# Antibody mutations against a HicA family toxin

The target is a bacterial type II toxin-antitoxin system HicA family toxin: MKSLSSREVIKMLEADGWVHVRTKGDHHQYKHPTKPGRVTVAHPVKDIPPKTLRSIYRQAGWNWDERK

Starting Fv (heavy chain H: and light chain L:, each numbered sequentially): VH: EVQLVESGGSVVQPGRALRLSCAASGITIGSNPAYWVRQAPGKGLEWLGYITSIGGRTYYADSVKGRFTISRDNSKNTLYLQMNSLRIEDTAVYYCAKVVASGGEEGKWDIVWGQGTTVTVSS VL: QSVLTQPRSVSGSPGQSVTISCTGTSSDIGGFDNVSWYQQHPGKAPKFMIYDVSERASGVPDRFSGSKSGNTASLIISGLQAEDEADYYCSSALNPHGRVFGGGTQLTVL

All structures and outcomes here come from computed predictions and their scores, not from laboratory measurement.

## H:p.Gly103Pro/L:p.Asn34Leu/L:p.Pro96Glu

This variant is far inferior by the score, so the starting design remains the current lead. Originally, H:Gly103 in CDR-H3 hydrogen-bonds to target Thr23, L:Pro96 in CDR-L3 to target Thr34, and L:Asn34 in CDR-L1 to the target backbone at His32 and Lys35. Leucine's side chain cannot hydrogen-bond, but the variant has no reliable placement from which to judge the cause.

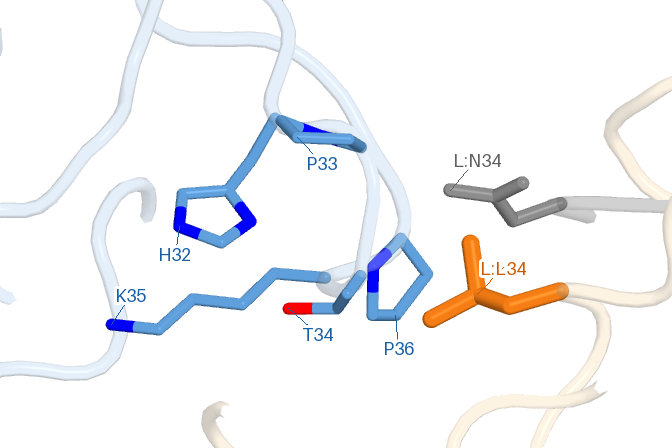
L:p.Asn34Leu beside target His32 to Pro36, with the old side chain gray, the new one orange and target residues blue. Here and below, any dashes link polar atoms that lie close in one sampled model; the text follows the consensus of the predictions, so the two can differ.

## H:p.Gly103Pro/H:p.Ile111Glu/L:p.Pro96Glu

The score rates this combination superior, making it the current lead. H:Pro103 keeps the Thr23 bonds and adds packing against target His20, Val21 and Arg22. L:Glu96 preserves the backbone bond to Thr34, while H:111 in CDR-H3 makes no lasting contact with either side chain. The shared mutations are evidently tolerable here, casting suspicion on L:Leu34 in the previous variant.

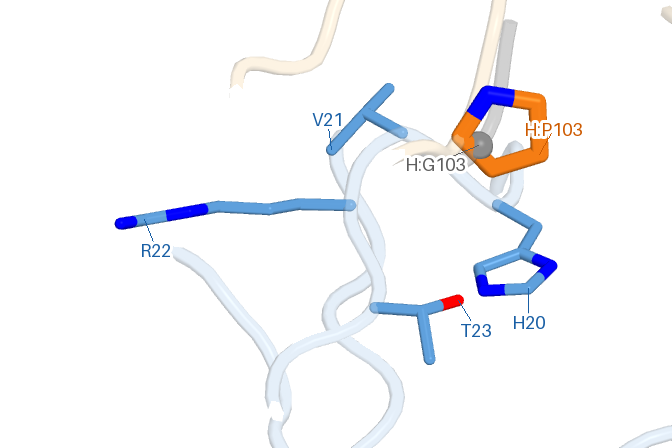
H:p.Gly103Pro beside target His20 to Thr23.

## H:p.Glu105Asp/L:p.Glu96Arg

The pair is inferior by the score and is dropped. H:Asp105 in CDR-H3, though shorter, retains the backbone bond to target Arg22. L:Arg96 loses the Thr34 bond and only grazes that residue. A positive charge may sit poorly near target Lys35, although this mutation is not tested alone.

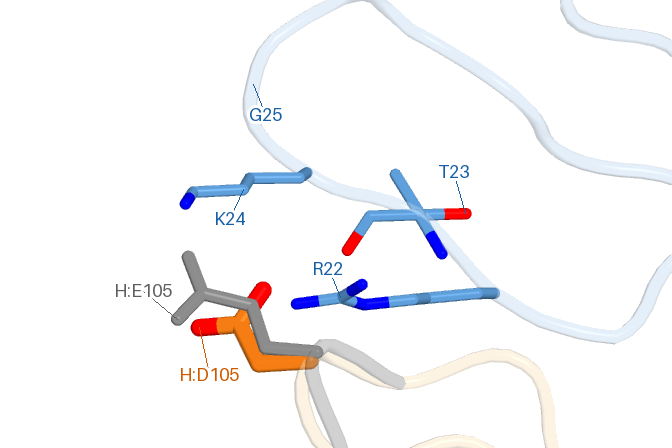
H:p.Glu105Asp beside target Arg22 to Gly25.

## H:p.Pro103Gly/L:p.Asp33Ser/L:p.Glu96Pro

Superior by the score, this variant becomes the current lead. Two mutations are reversions, leaving only H:Glu111 and L:Ser33 different from the start. H:Gly103 trades proline's packing for a backbone bond to target Val21, plausibly because glycine has the amide hydrogen that proline lacks. L:Pro96 keeps the Thr34 bond, though L:Arg99 stops packing there. L:33 in CDR-L1 has no persistent contact before or after.

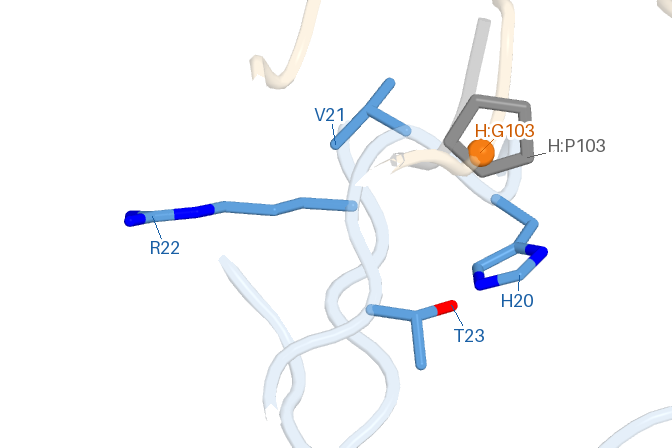
H:p.Pro103Gly beside target His20 to Thr23.

## H:p.Pro33Ala/H:p.Gly55Asp/L:p.Asp52Glu

The result is far inferior by the score, with no dependable binding arrangement. In the current lead, H:Pro33 in CDR-H1 rests on target Gly17, Val19 and Pro33, and L:Asp52 in CDR-L2 forms a salt bridge with target Lys31. Alanine offers less packing surface, and glutamate may misplace the charge. H:Gly55 in CDR-H2 has no regular contact, but replacing it could alter the loop.

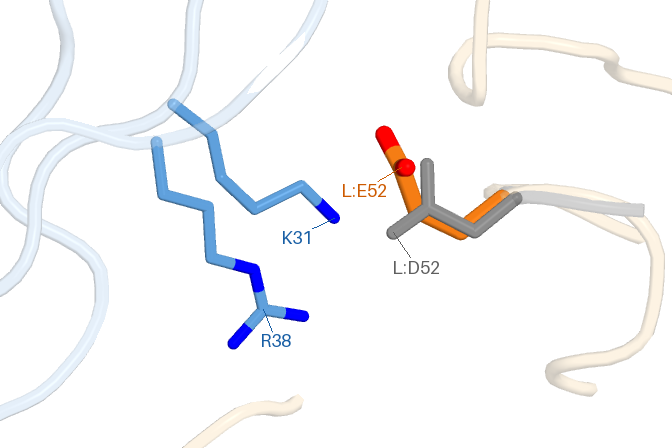
L:p.Asp52Glu near target Lys31 and Arg38, with the variant overlaid on the earlier design's pose.

## H:p.Gly103Gln/L:p.Asn34Glu

By the score, this pair is far inferior, and its placement is uncertain. Glutamine adds bulk where H:Gly103 lies against the backbone of target Val21 and Thr23. Glutamate, unlike L:Asn34, cannot donate side-chain hydrogen bonds to backbone carbonyls. Either could be responsible.

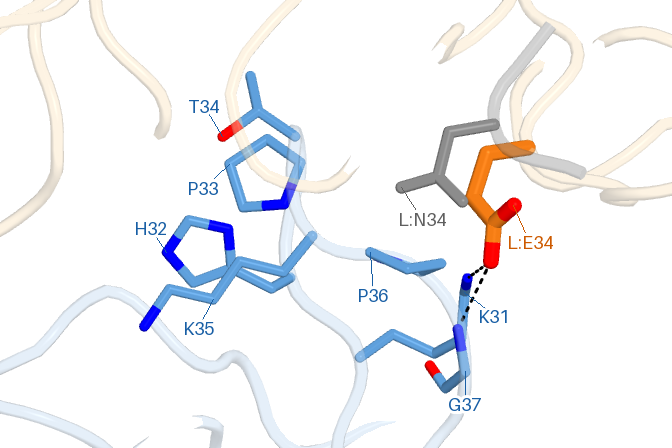
L:p.Asn34Glu beside target Lys31 to Gly37.

## H:p.Gly103Pro/L:p.Asn34Leu

This variant scores as far inferior and cannot be placed with confidence. Because H:Pro103 has appeared in a former lead, the likelier problem is leucine removing the bonds from L:Asn34 to the backbone of target His32 and Lys35.

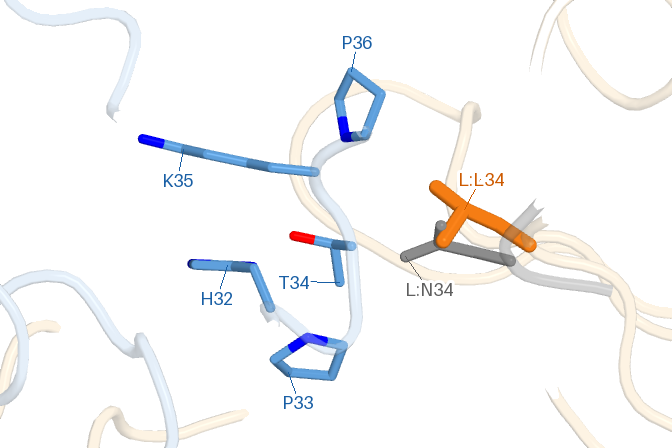
L:p.Asn34Leu near target His32 to Pro36, with the variant overlaid on the earlier design's pose.

## L:p.Pro96Asp/L:p.Gly98Pro

These CDR-L3 mutations are inferior by the score. L:96 loses its backbone bond to target Thr34, L:98 loses its faint touch there, and L:Asn34 no longer bonds to target His32. Moving the proline may reshape the loop enough to disturb its neighbor.

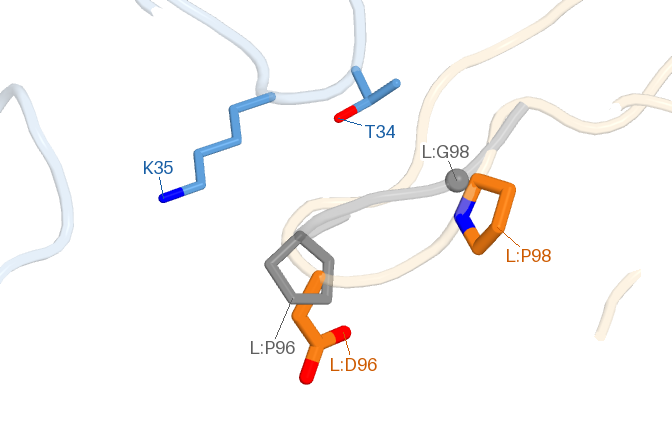
L:p.Pro96Asp/L:p.Gly98Pro beside target Thr34 and Lys35.

## H:p.Tyr50His/H:p.Ser53Lys

The score marks this CDR-H2 pair as far inferior. H:Tyr50 packs against target His32 and Thr34, whereas the smaller histidine reaches only Thr34. H:Lys53 replaces serine's bond to the backbone of target Glu14 with packing and a salt bridge. New contacts arise from H:Trp47, H:Tyr59 and L:His97, but L:Pro96 loses its Thr34 bond. The added contacts apparently cannot compensate.

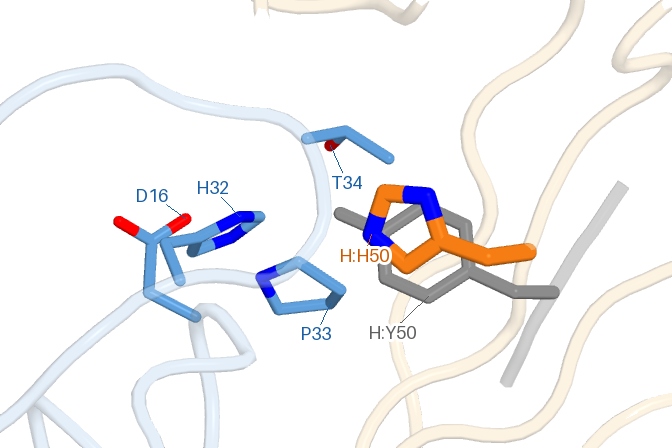
H:p.Tyr50His near target Asp16 and His32 to Thr34.

## H:p.Ser102Asn/H:p.Gly103Pro/L:p.Pro96Glu

This combination comes out far inferior by the score. H:102 in CDR-H3 still only brushes target Val21, and L:Glu96 keeps the Thr34 bond. However, H:Pro103 loses steady contact and H:Gly104 loses its backbone bond to target Thr23. Proline held contact earlier, so its fit seems to depend on context, perhaps on the adjacent asparagine.

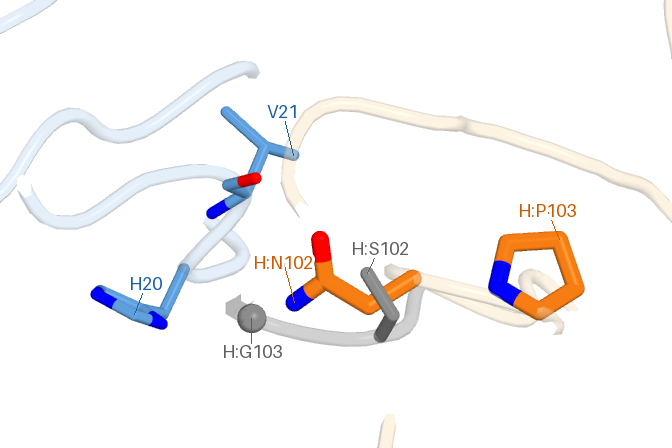
H:p.Ser102Asn/H:p.Gly103Pro near target His20 and Val21, with the old binder overlaid on the new pose.

## H:p.Ser53His/H:p.Arg57Ala/H:p.Gly104Trp

The variant is inferior by the score. In CDR-H2, H:His53 swaps the Glu14 bond for packing on target Glu14 and Gly17 and a bond to the Trp18 backbone. H:Ala57 forfeits arginine's salt bridge to target Asp16 and most contact with Ala15. In CDR-H3, H:Trp104 loses glycine's Thr23 bond. Although H:Gly107 gains a bond to target Val21, H:Ala101 and H:Gly103 lose contacts there, suggesting that the bulky ring displaces the loop.

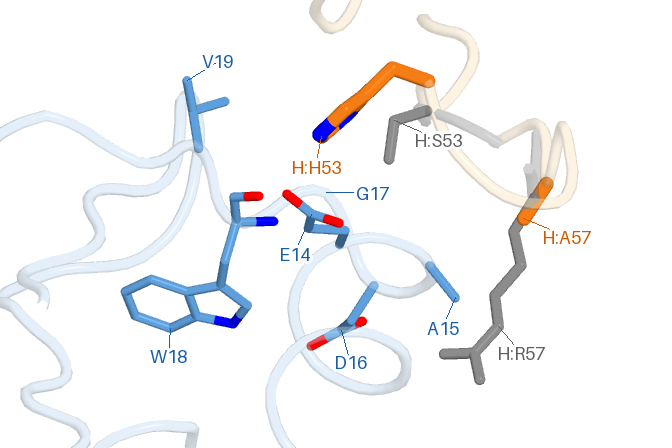
H:p.Ser53His/H:p.Arg57Ala beside target Glu14 to Val19.

## H:p.Ser102Thr/L:p.His97Tyr

The score puts this pair far below the current lead. H:Thr102 loses serine's marginal contact with target Val21. In CDR-L3, L:His97 skims target Asp16, His32, Thr34 and Lys35, whereas tyrosine settles on Lys35 alone. The L:Pro96 bond to Thr34 and H:Thr52 packing on target Ala15 disappear, so the larger ring may shift the fit.

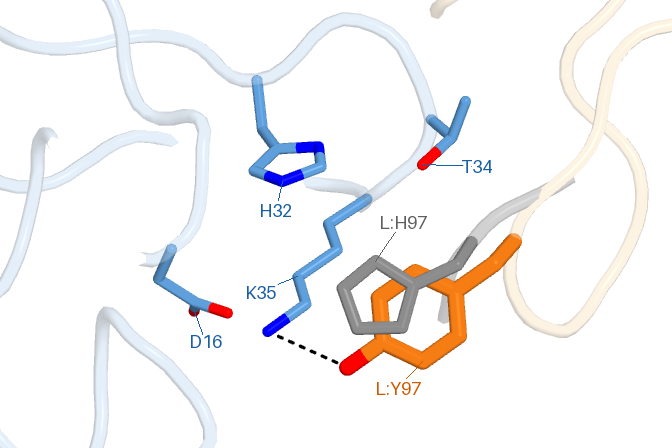
L:p.His97Tyr near target Asp16, His32, Thr34 and Lys35.

## H:p.Tyr59Met/H:p.Glu105Gly/L:p.Leu94Tyr

Far inferior by the score, this variant yields no trustworthy pose. In the current lead, H:Tyr59 in CDR-H2 and L:Leu94 in CDR-L3 merely graze target Asp16 and Thr34, respectively. H:Glu105 bonds to target Arg22 through its backbone, which glycine could also do. These contacts do not explain the drop.

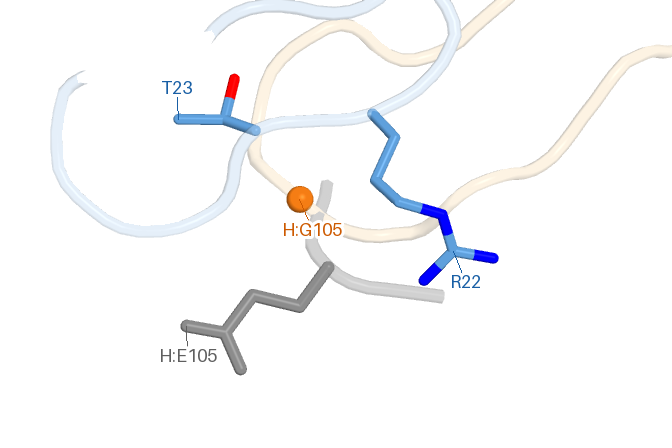
H:p.Glu105Gly beside target Arg22 and Thr23.

## L:p.Tyr51Ser/L:p.Asn95Thr

This pair proves inferior by the score. Shrinking the framework residue L:Tyr51 removes a light touch on target Lys31, and L:Thr95 in CDR-L3 loses asparagine's packing on target Pro36. H:Trp109 gains contact with target His32, seemingly too little to offset those losses.

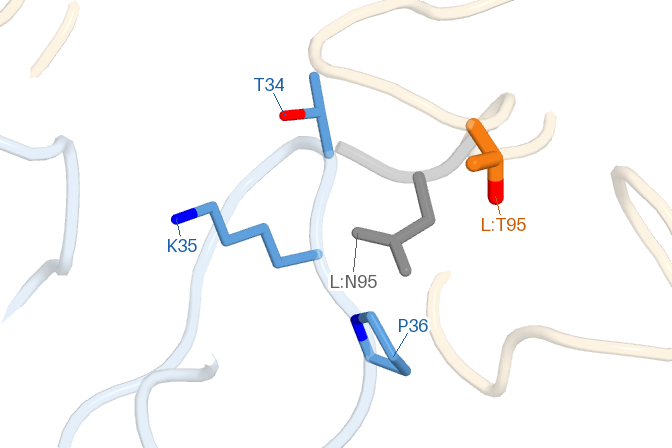
L:p.Asn95Thr beside target Thr34 to Pro36.

## L:p.Asn34Arg/L:p.Gly98Thr/L:p.Arg99Met

The score is far inferior, and no convincing pose emerges. Arginine can donate hydrogen bonds but may be too long to replace L:Asn34. In CDR-L3, methionine cannot reproduce the side-chain bond from L:Arg99 to the backbone of target Pro33, and L:Thr98 adds bulk near target Thr34. Their effects cannot be separated.

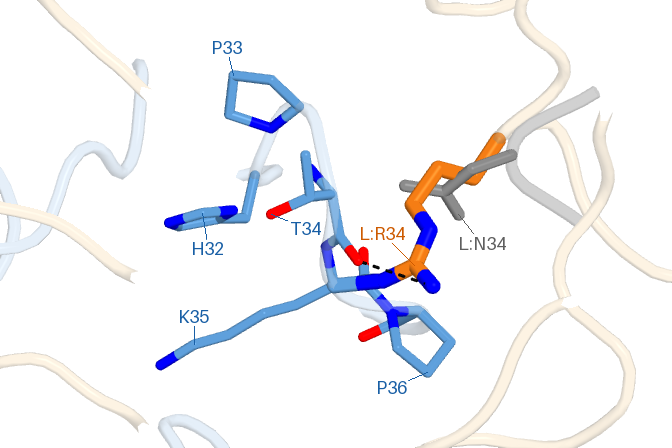
L:p.Asn34Arg beside target His32 to Pro36.

## H:p.Val99Ile/H:p.Glu106Asp

This CDR-H3 pair is superior by the score and becomes the current lead. H:Ile99 keeps valine's packing on target Val19 and also reaches target Pro33, while L:Asn95 gains a backbone bond to Thr34. H:106 has no sustained contact in either form. One extra carbon plausibly fills a nonpolar gap, though isoleucine's contribution is not isolated.

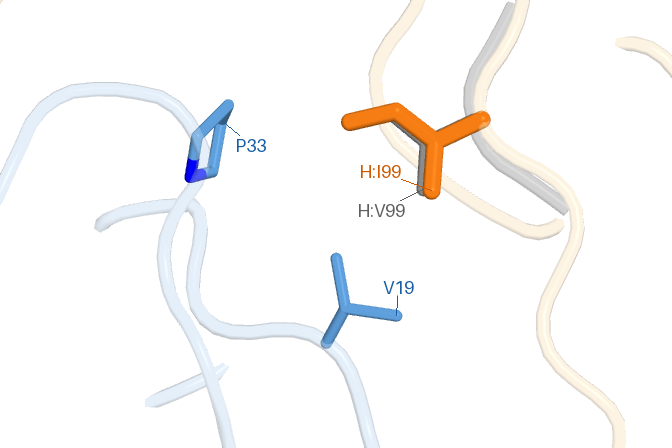
H:p.Val99Ile beside target Val19 and Pro33.

## H:p.Ser102Asn/L:p.Pro96Glu/L:p.Gly98Thr

The combination is inferior by the score and is not kept. L:Glu96 retains the Thr34 bond and adds packing on target Lys35, while L:Thr98, like glycine, only skims Thr34. L:Asn34 and L:Arg99 also gain contacts. However, H:Asn102 loses touch with target Val21, H:Gly103 loses its bond there, and H:Tyr50 leaves target His32 and Thr34. The heavy-chain losses appear to outweigh the light-chain gains.

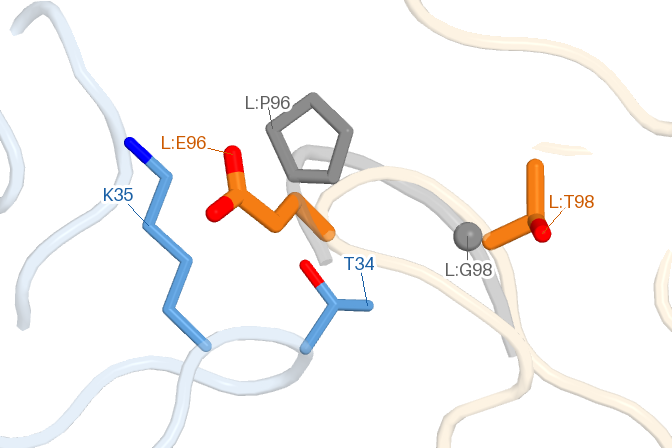
L:p.Pro96Glu/L:p.Gly98Thr beside target Thr34 and Lys35.

## The final design

The best design overall carries H:p.Val99Ile/H:p.Glu106Asp/H:p.Ile111Glu/L:p.Asp33Ser: VH: EVQLVESGGSVVQPGRALRLSCAASGITIGSNPAYWVRQAPGKGLEWLGYITSIGGRTYYADSVKGRFTISRDNSKNTLYLQMNSLRIEDTAVYYCAKIVASGGEDGKWDEVWGQGTTVTVSS VL: QSVLTQPRSVSGSPGQSVTISCTGTSSDIGGFSNVSWYQQHPGKAPKFMIYDVSERASGVPDRFSGSKSGNTASLIISGLQAEDEADYYCSSALNPHGRVFGGGTQLTVL

It is far superior to the start by the score, and its predicted interface is moderately confident. Only H:Ile99 among the changed residues contacts the target steadily, so direct contacts explain the gain only in part.

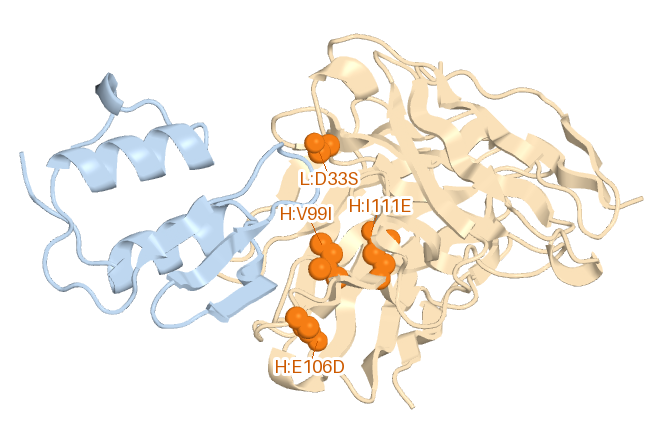
The final complex, with the target pale blue, the binder pale orange and side chains that differ from the start as orange spheres.

## What this target wants from a binder

The predictions favor nonpolar packing on target Val19, Val21 and Pro33, supplied by H:Pro33, H:Ile99, H:Ala101 and H:Trp109. Along the strand from target Val21 to Thr23, they favor backbone hydrogen bonds from a slim CDR-H3, with glycines at H:103 and H:104. Proline at H:103 fits only in some contexts.

At the target loop from His32 to Pro36, the preferred partners are a short amide at L:Asn34, aromatic packing from H:Tyr50 and L:Phe32, and hydrogen bonds from L:Asn95, L:Pro96 and L:Arg99. The acidic L:Asp52 pairs with target Lys31 and Arg38, while H:Thr52, H:Ile54 and H:Arg57 cover the helix around target Ala15.

The predictions argue against replacing L:Asn34 or H:Ser102, adding bulk at H:104 or L:97, and gaining peripheral contacts at the cost of bonds to target Thr23 or Thr34. Since every variant combines mutations, these position-level preferences remain inferences.